Student: The target is guanine nucleotide-binding protein alpha-13 subunit (gpa-13) from Caenorhabditis briggsae.

Its sequence: GCNSSSLNKLQVPEVRASRSNTPASQKSSDQSYSHIRLLLLGSAESGKTTVLEQVRLLYKQHFTESEYFHRRAFIYHNIFKCIKSLCRAMKMSDIGFADPINMGRSQSIIADEENHYGIFSKELAEKIKCIWADKSMQSLYARRSQFNLNDSAAYFLNNLDKINTLDYKPSDRDLIMAYVPTCGVQNVIFTASNQSFQLFDIGGQKIDRRKWATQYEGIDAIFFCLAISEYDQKMNEDMVTNRLDDALKLLETISEEPMFATTPIYLFLNEIDVFCEKLDVIPLSNYRKDFPGGDQDDALDFMENLAVAALGKRDKSLYRVYRCIAIDTQMMAELLSTVFKDIMKRKR

The starting nanobody: EVQLVESGGGVVQPGGSLRLSCAASGFTFSSYALYWYRQAAGIERELIASISSGGRTNYVDSVKGRFTISRDNSENTMYLQMNSLRAEDTGLYYCARAPYGSSRTAFKLSGTSYDYWGQGTLVTVSS

A model of the two together, with the target as the first chain:
Amino acid sequence: GCNSSSLNKLQVPEVRASRSNTPASQKSSDQSYSHIRLLLLGSAESGKTTVLEQVRLLYKQHFTESEYFHRRAFIYHNIFKCIKSLCRAMKMSDIGFADPINMGRSQSIIADEENHYGIFSKELAEKIKCIWADKSMQSLYARRSQFNLNDSAAYFLNNLDKINTLDYKPSDRDLIMAYVPTCGVQNVIFTASNQSFQLFDIGGQKIDRRKWATQYEGIDAIFFCLAISEYDQKMNEDMVTNRLDDALKLLETISEEPMFATTPIYLFLNEIDVFCEKLDVIPLSNYRKDFPGGDQDDALDFMENLAVAALGKRDKSLYRVYRCIAIDTQMMAELLSTVFKDIMKRKR
Amino acid sequence: EVQLVESGGGVVQPGGSLRLSCAASGFTFSSYALYWYRQAAGIERELIASISSGGRTNYVDSVKGRFTISRDNSENTMYLQMNSLRAEDTGLYYCARAPYGSSRTAFKLSGTSYDYWGQGTLVTVSS
């Protein structure tokens, strides 16, 4: 979901500009007939926004200075939230810091309620670096899949000195690795294999989900992102609802929507790396009684079958299923090329 | 950027053994199925063995029991242990990887323009 109160206080122009940057969908009666129109769906943190960023990167869509500034702010925020989450996890564990001085630093981080959308003070940066370098913290991080963390946390924390400079400009990789919430509707117009496409990404607020299917006529294909690693995770909104179950219900709702009855669904089973690492320590059978057991390949097949089951009676010609790691640019380049070719064949 | 580099080829007597290596870079090695192909003179490349991302292996009948495919994800390297070599095993050996999403199965490569191949390593079995 979108944290609009924090964003409002920051007043980051990118968020507001992104919501107003849907001109093709609003003026596209002439232009939409020249574009293949794609709708990107999935819950918050499913990786759907990462897919949009991969399309921007791979198909050479420019980022404005405002967009870089906005994403930089979220990079600082994400670093702070990550180290704070790790400090809380350390506090809840039986394992203390290897360096006792870090306990005080950790308590200071936990107590800090600022959002930190800008460069860290020298004092704060030093606390973060010392905590991150602690051997006990590194041991805790090695179990990161249990916290549903991917490689992005280490990626930014290992580069804090470079990032925490006044003239820091995020690299393309930094933009892919950063989590930036989606508010409103964003879209990208791009060309792949000599065909023009338009990909729409809309915010995943629970209240708005029931209306957006009726707001978008003429969608040629749906990209649905499902984070399969979330089989052990609960929704932040209520801390009761299983995230995977909620995502599967959303998929079922989309598949049954009359407006999309003949619209092909391209299903991206995301975070397969975190999923496979998590299986070693959090058995899938603890959360899915219908899983018969087996190796990682069996578990991946099971998750795929579970997602296909959520599509209900949808004809096999109207969906495709892909396993992916959305932050993996080489994989996504290859996968998206395959997907766009399949979509083009269908339009013939 | 995707690179596959074979090594370990050479000249060996019938009944001998060789171990081929395929060093990979430019992609997340552990997420991909990998393949060994061989090409004898005047013949199209033929699949001889495959290994899934999860470590499941498959072999064509002509090499089953003699060749063993393996992978070391920490070293981004795939191996082919070849035992009881025969004259008909002579050829250029390639490691290969398909573009992601082109096929779900680990057992077959298409000959599409997106397949990734190494340069090959020559194995000669001569009496």
């Amino acid at each position: 979901g979108c944290n609009s109160s924090s964003l409002n206080k920051l007043q980051v122009p990118e968020v507001r500009a992104s919501r107003s940057n849907t001109p093709a969908s609003q003026k596209s009666s002439d232009q939409s007939y020249s574009h293949i129109r794609l709708l990107l769906l999935g819950s918050a943190e499913s990786g759907k926004t990462t897919v949009l960023e991969q399309v921007r990167l791979l198909y050479k869509q420019h980022f404005t200075e405002s967009e870089y500034f906005h994403r930089r702010a979220f990079i600082y925020h994400n670093i702070f939230k990550c180290i704070k989450s790790l400090c809380r996890a350390m506090k809840m564990s039986d394992i203390g810091f290897a360096d006792p001085i870090n306990m005080g630093r950790s308590q200071s981080i936990i107590a800090d309620e600022e959002n930190h959308y800008g460069i860290f003070s020298k004092e704060l940066a030093e606390k973060i670096k010392c905590i991150w370098a602690d051997k006990s913290m590194q041991s805790l991080y090695a179990r990161r899949s249990q916290f549903n963390l991917n490689d992005s946390a280490a990626y930014f924390l290992n580069n804090l000195d470079k990032i925490n400079t006044l003239d820091y400009k995020p690299s393309d990789r930094d933009l892919i690795m950063a989590y930036v919430p989606t508010c409103g509707v964003q879209n990208v117009i791009f060309t792949a294999s000599n065909q023009s496409f338009q990909l729409f990404d809309i915010g995943g607020q629970k209240i708005d989900r029931r209306k957006w299917a009726t707001q978008y006529e003429g969608i040629d294909a749906i990209f649905f992102c499902l984070a399969i690693s979330e089989y052990d995770q609960k929704m932040n909104e209520d801390m009761v609802t299983n995230r995977l179950d909620d995502a599967l219900k959303l998929l079922e709702t989309i598949s049954e929507e009359p407006m999309f009855a003949t619209t092909p669904i391209y299903l991206f089973l995301n975070e397969i790396d975190v999923f496979c690492e998590k299986l070693d320590v959090i058995p899938l059978s603890n959360y899915r009684k219908d899983f018969p057991g087996g190796d990682q390949d069996d578990a991946l097949d099971f998750m795929e079958n579970l997602a296909v089951a959520a599509l209900g009676k949808r004809d096999k010609s109207l969906y495709r299923v892909y396993r992916c790691i959305a932050i993996d640019t080489q994989m996504m380049a290859e996968l998206l090329s395959t997907v766009f070719k399949d979509i083009m064949k269908r339009k013939r | 950027e995707v690179q596959l580099v074979e090594s370990g080829g050479g000249v060996v007597q019938p009944g001998g053994s060789l171990r081929l290596s395929c060093a990979a870079s430019g992609f997340t090695f552990s997420s991909y199925a990998l393949y060994w192909y061989r090409q004898a003179a005047g013949i199209e490349r033929e699949l001889i063995a495959s290994i899934s991302s999860g470590g499941r292996t498959n072999y064509v009948d002509s090499v089953k029991g003699r060749f063993t495919i393996s992978r070391d994800n920490s070293e981004n390297t795939m191996y082919l242990q070849m035992n009881s070599l025969r004259a008909e095993d002579t050829g250029l050996y390639y490691c290969a990887r398909a573009p992601y999403g082109s096929s779900r199965t680990a057992f077959k490569l298409s000959g599409t323009s997106y397949d990734y191949w190494g340069q090959g390593t020559l194995v000669t079995v001569s009496s």

Tutor: Every structure and effect on binding discussed here is predicted by computation, not measured.

Student: What do R56S, Y100S and K108E do to the nanobody?

Tutor: They are predicted to weaken binding, though with some doubt, so the starting design remains our template. In CDR2, Arg56 forms salt bridges with the target's Asp295, Asp297 and Asp298, whereas serine only hydrogen-bonds to the first two. In CDR3, Ser100 keeps the tyrosine's packing against target Met331 and Leu335 but loses Arg323. Position 108 makes no steady contact. The pose also shifts, and binder Arg104 leaves target Glu304. Lost charge pairing is a plausible cause.

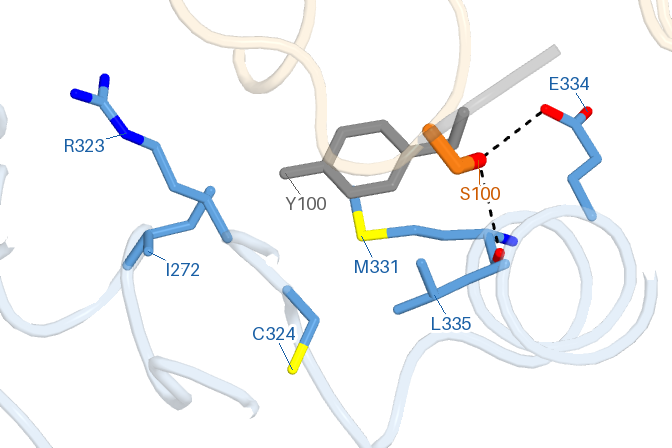
Y100S, with the old side chain gray, the new one orange, and target residues including Arg323, Met331, Glu334 and Leu335 blue. The close-ups each come from a single predicted structure, whose polar contacts are dashed; the text counts only contacts that most of the models share.

Student: What about S31W alone?

Tutor: Predicted binding is about the same, and the template stays. Ser31 in CDR1 only grazes target Ile325 and Met331, while tryptophan packs against Ile272, Asp273, Cys276 and Ile325. Losses elsewhere may offset that added surface, including the hydrogen bonds from binder Tyr32 to target Glu334 and from binder Tyr100 to the backbone of target Arg323.

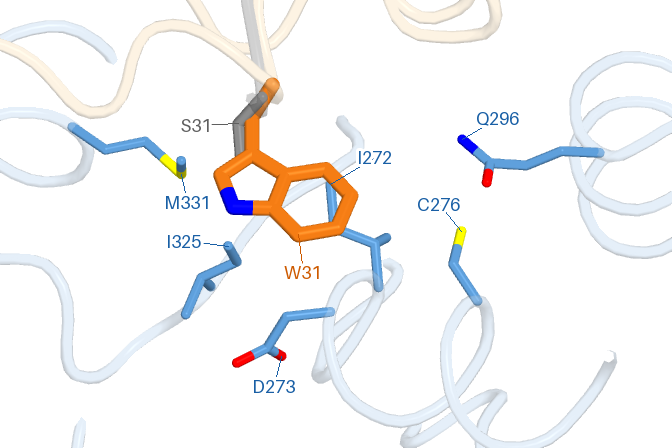
S31W beside target Ile272, Asp273, Cys276 and Ile325.

Student: How does the variant with N58Y, Y100S and S103T fare?

Tutor: It is predicted to bind far more tightly and becomes the template. In CDR3, Ser103 has no steady partner, but threonine, with its extra methyl group, packs against target Glu304 and Val321. Ser100 sits against target Met331, Glu334 and Leu335 and hydrogen-bonds to Glu334. The tyrosine's bond to the backbone of target Arg323 gives way to one from binder Gly101's backbone. Position 58 stays unengaged. Perhaps the loop fits better, but Y100S also appears in the first variant, so no single change earns the credit.

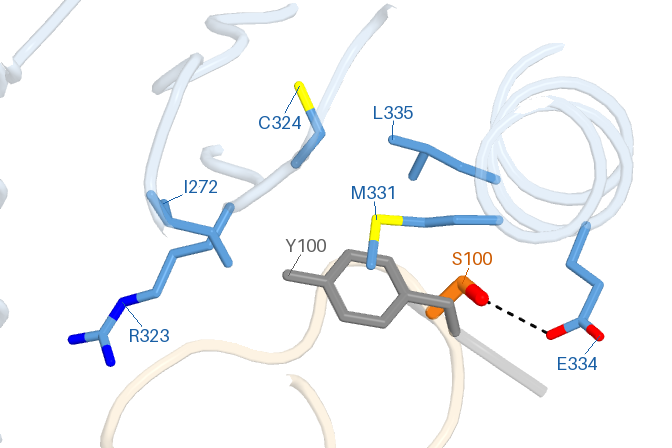
Y100S among target Arg323, Met331, Glu334 and Leu335.

Student: And S31Y with T112S?

Tutor: They are predicted to leave binding essentially unchanged and are not kept. Tyr31 turns serine's glancing contact into packing against target Asp273, Ile325, Asp328 and Met331, while position 112 in CDR3 has no steady partner. However, binder Val2 loses target Gln330 and binder Tyr116 loses target Glu334, which may cancel any benefit.

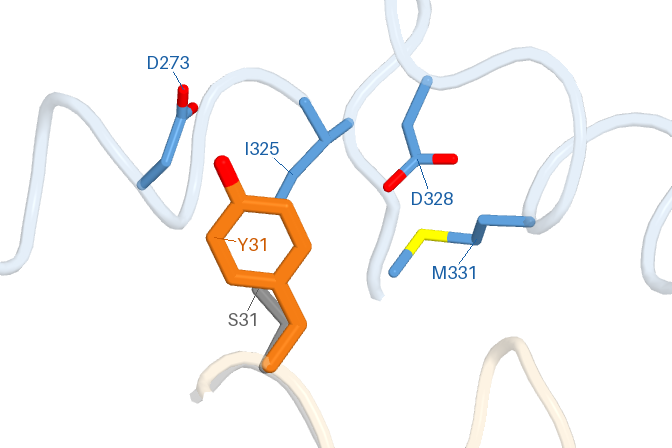
S31Y with target Asp273, Ile325, Asp328 and Met331.

Student: What happens with R56K and T103E?

Tutor: A large predicted loss follows. The variant cannot be placed reliably on the target, so only the old contacts offer clues. Lysine keeps Arg56's charge but lacks the broad guanidinium group that engages the target's aspartates. Glutamate at 103 would bring a negative charge to where threonine rests against target Glu304, and might be repelled. Either change could be responsible.

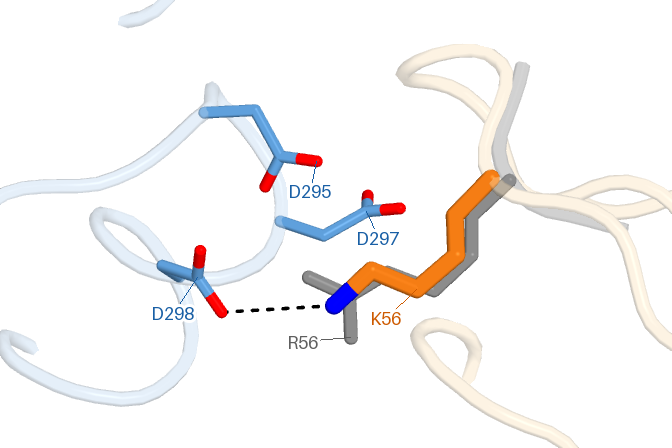
R56K near target Asp295, Asp297 and Asp298.

Student: What do F107W and D115Q do?

Tutor: Predicted binding hardly moves, so the template stands. Neither CDR3 position touches the target steadily, before or after. Binder Arg104 regains its salt bridge to target Glu304, while binder Val2 loses its packing against target Gln330.

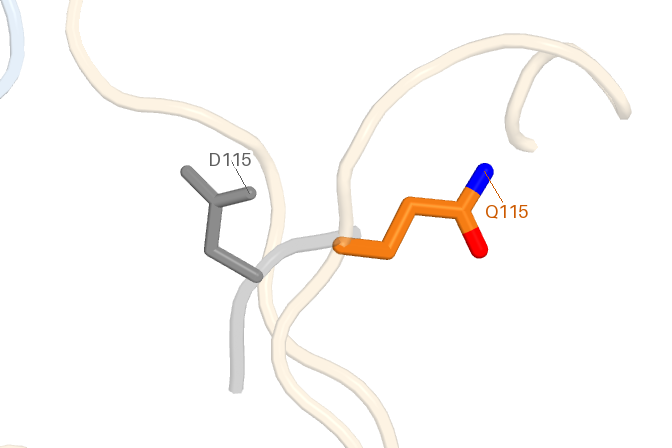
D115Q, with no target residue close enough to draw.

Student: How about S31Y, K108Q and S113E?

Tutor: They are predicted to strengthen binding slightly, and this variant becomes the template. Tyr31 lays its ring against target Asp273, Ile325 and Met331, a surface that serine scarcely reaches, and this time no contacts are lost elsewhere. Positions 108 and 113 in CDR3 have no steady partners in either form. The packing may help, but S31Y was part of a neutral variant earlier, so the accompanying changes may matter too.

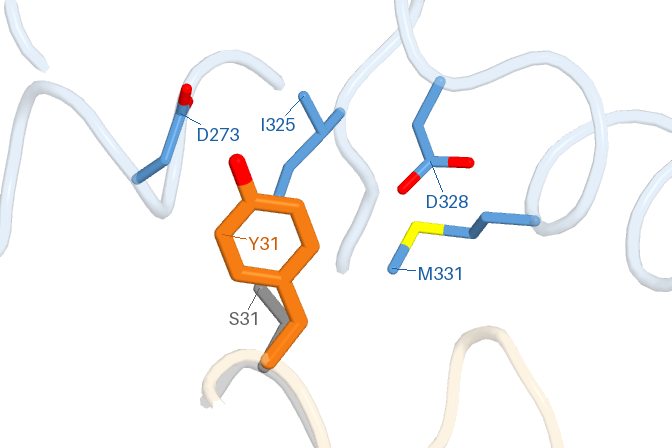
S31Y alongside target Asp273, Ile325, Asp328 and Met331.

Student: What comes of G54Y and R97H?

Tutor: The pair is predicted to diminish binding sharply, and no trustworthy arrangement of the complex emerges. Gly54 in CDR2 brushes target Gln296 and Asp297, where a tyrosine might not fit. Arg97 in CDR3 forms a salt bridge with target Glu334, which the shorter, mostly neutral histidine is unlikely to maintain. The two effects cannot be separated here.

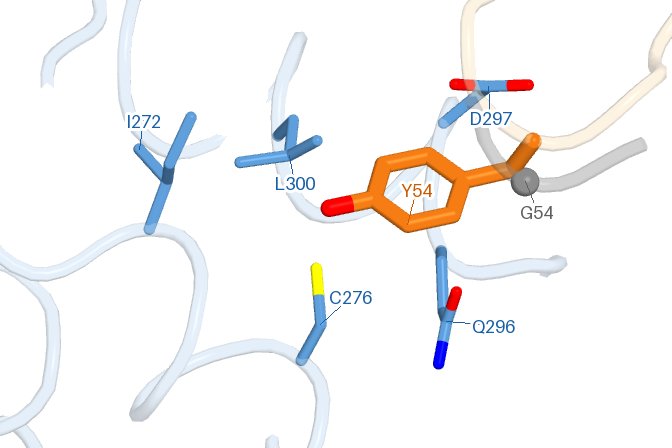
G54Y with target Ile272, Cys276, Gln296, Asp297 and Leu300.

Student: And Y58N, S102Y and E113S?

Tutor: This variant is predicted to bind more weakly. Position 102 in CDR3 only skims target Arg323, whether serine or tyrosine, and positions 58 and 113 remain without steady partners. The contacts do not explain the loss.

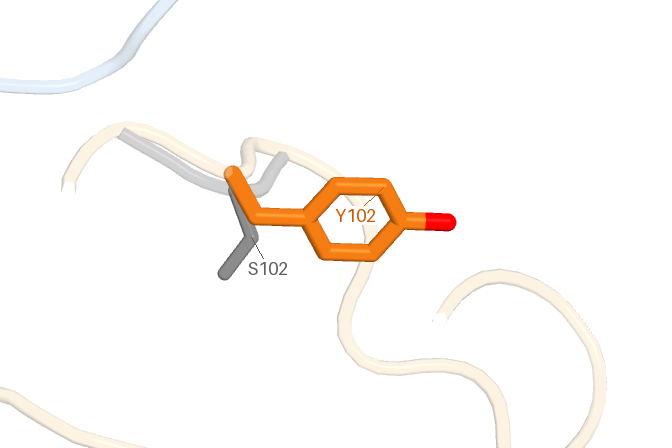
S102Y, with no target residue within drawing distance.

Student: What is the effect of T105K, T112S and D115Q?

Tutor: There is no clear predicted gain or loss, and they are set aside. Unlike Thr105, Lys105 in CDR3 reaches target Asp301 for a salt bridge. Gln115 packs against target Glu334, where Asp115 placed a like charge nearby, and position 112 stays unengaged. The chemistry looks favorable, a reminder that extra contacts need not improve a design.

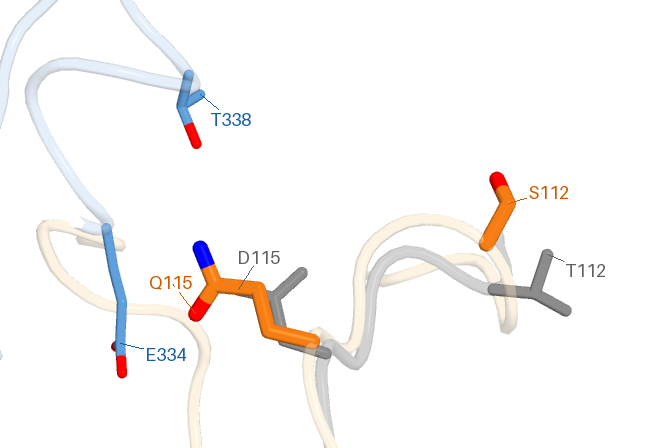
D115Q and T112S with target Glu334 and Thr338.

Student: What about S30R, Y58N and T112S?

Tutor: They are predicted to boost binding slightly and are carried into the template. None of these positions, including 30 in CDR1, holds a steady contact with the target before or after, and binder Tyr31 even loses its packing against target Met331. The contacts leave this small gain unexplained.

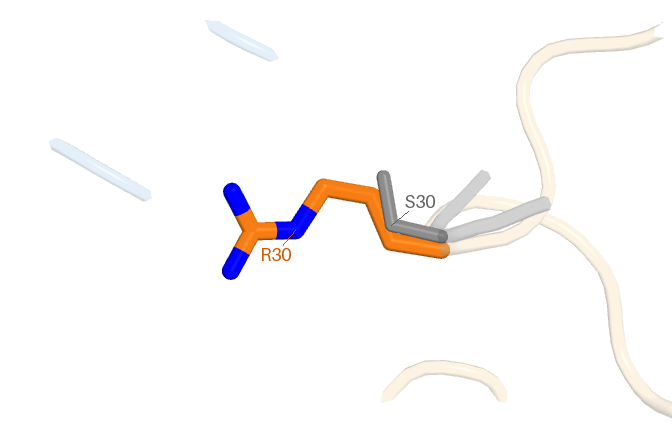
S30R, with no target residue near enough to show.

Student: How do G54K and G111P turn out?

Tutor: They are predicted to weaken binding. Lys54 packs against target Gln296, which glycine only brushes, and position 111 in CDR3 has no steady partner. Binder Arg30 gains a salt bridge to target Asp151 and binder Tyr31 packs more widely, but binder Ser100 loses target Leu335. Both variants that replace Gly54 fare worse, suggesting that its small size or flexibility matters, though neither isolates it.

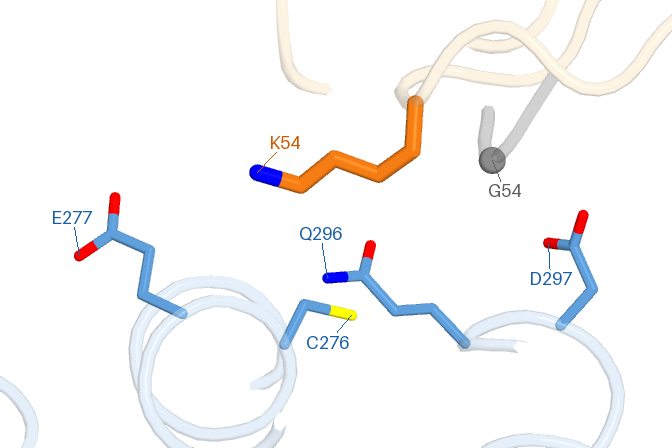
G54K near target Cys276, Glu277, Gln296 and Asp297.

Student: What do R30S, T105Y and G111P give?

Tutor: They give a slight predicted loss. Tyr105 makes only faint contact with target Asp297, where threonine had no steady partner, and positions 30 and 111 are unengaged either way. Hydrogen bonds appear from binder Thr103's backbone to target Arg323 and from binder Tyr116 to target Glu334, so the contacts offer no clear cause.

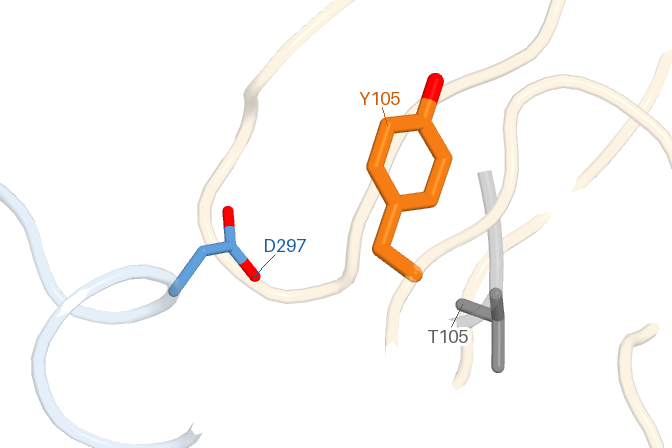
T105Y beside target Asp297.

Student: And N58Y with G111P?

Tutor: Predicted binding stays about level, and the template is retained. Neither position has a steady contact before or after, and the same hydrogen bonds from binder Thr103 and Tyr116 appear. Proline at 111 thus seems tolerable, which points tentatively to G54K, and to R30S or T105Y, in the two preceding losses.

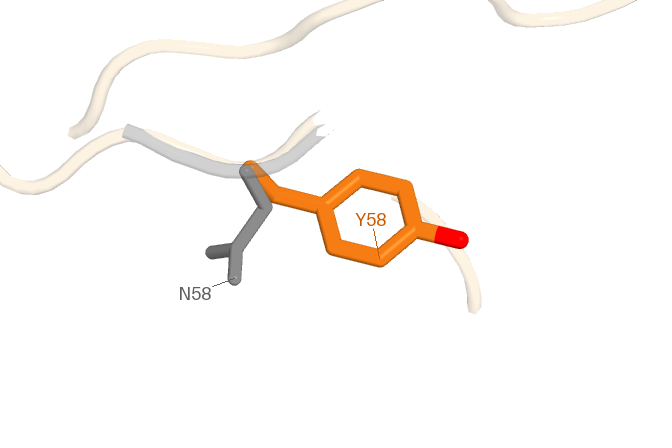
N58Y, with no target residue close enough to appear.

Student: Which design is best overall?

Tutor: The current template, carrying S30R, S31Y, Y100S, S103T, K108Q, T112S and S113E. It is predicted to bind far more tightly than the start, with a confidently modelled interface.

Its sequence: EVQLVESGGGVVQPGGSLRLSCAASGFTFRYYALYWYRQAAGIERELIASISSGGRTNYVDSVKGRFTISRDNSENTMYLQMNSLRAEDTGLYYCARAPSGSTRTAFQLSGSEYDYWGQGTLVTVSS

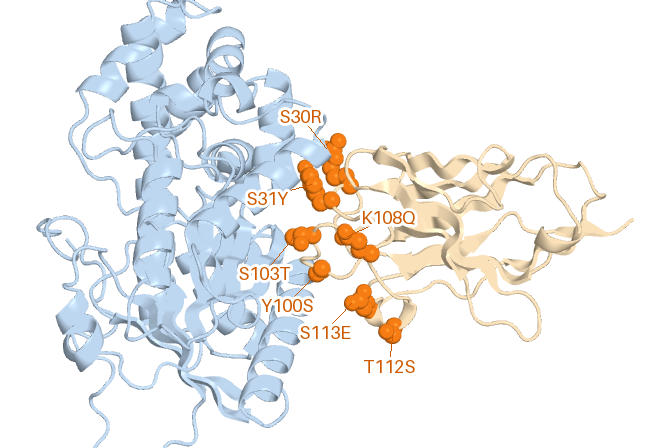
The final complex, with the target pale blue, the binder pale orange and side chains that differ from the start as orange spheres.

Student: So what does this target want from a binder?

Tutor: The predictions favor arginines facing its acidic residues: binder Arg56 at target Asp295, Asp297 and Asp298, and binder Arg97 at target Glu334. Small hydroxyl side chains support them, with binder Thr28, Ser52 and Ser53 hydrogen-bonding to target Asp328, Asp297 and Gln296, respectively.

In CDR3 they favor a combination of compact residues: Ser100 against target Met331, Glu334 and Leu335, Gly101 pairing backbones with target Arg323, and Thr103 packing against and hydrogen-bonding to target Glu304. In CDR1, Tyr31 covers target Asp273 and Ile325, and Tyr32 covers target Met331, though an aromatic ring at 31 brings at most a small predicted gain.

They argue against replacing the binder's Arg56 or Arg97, putting a large side chain at 54, or placing an acid at 103, although each warning comes from changes made in combination.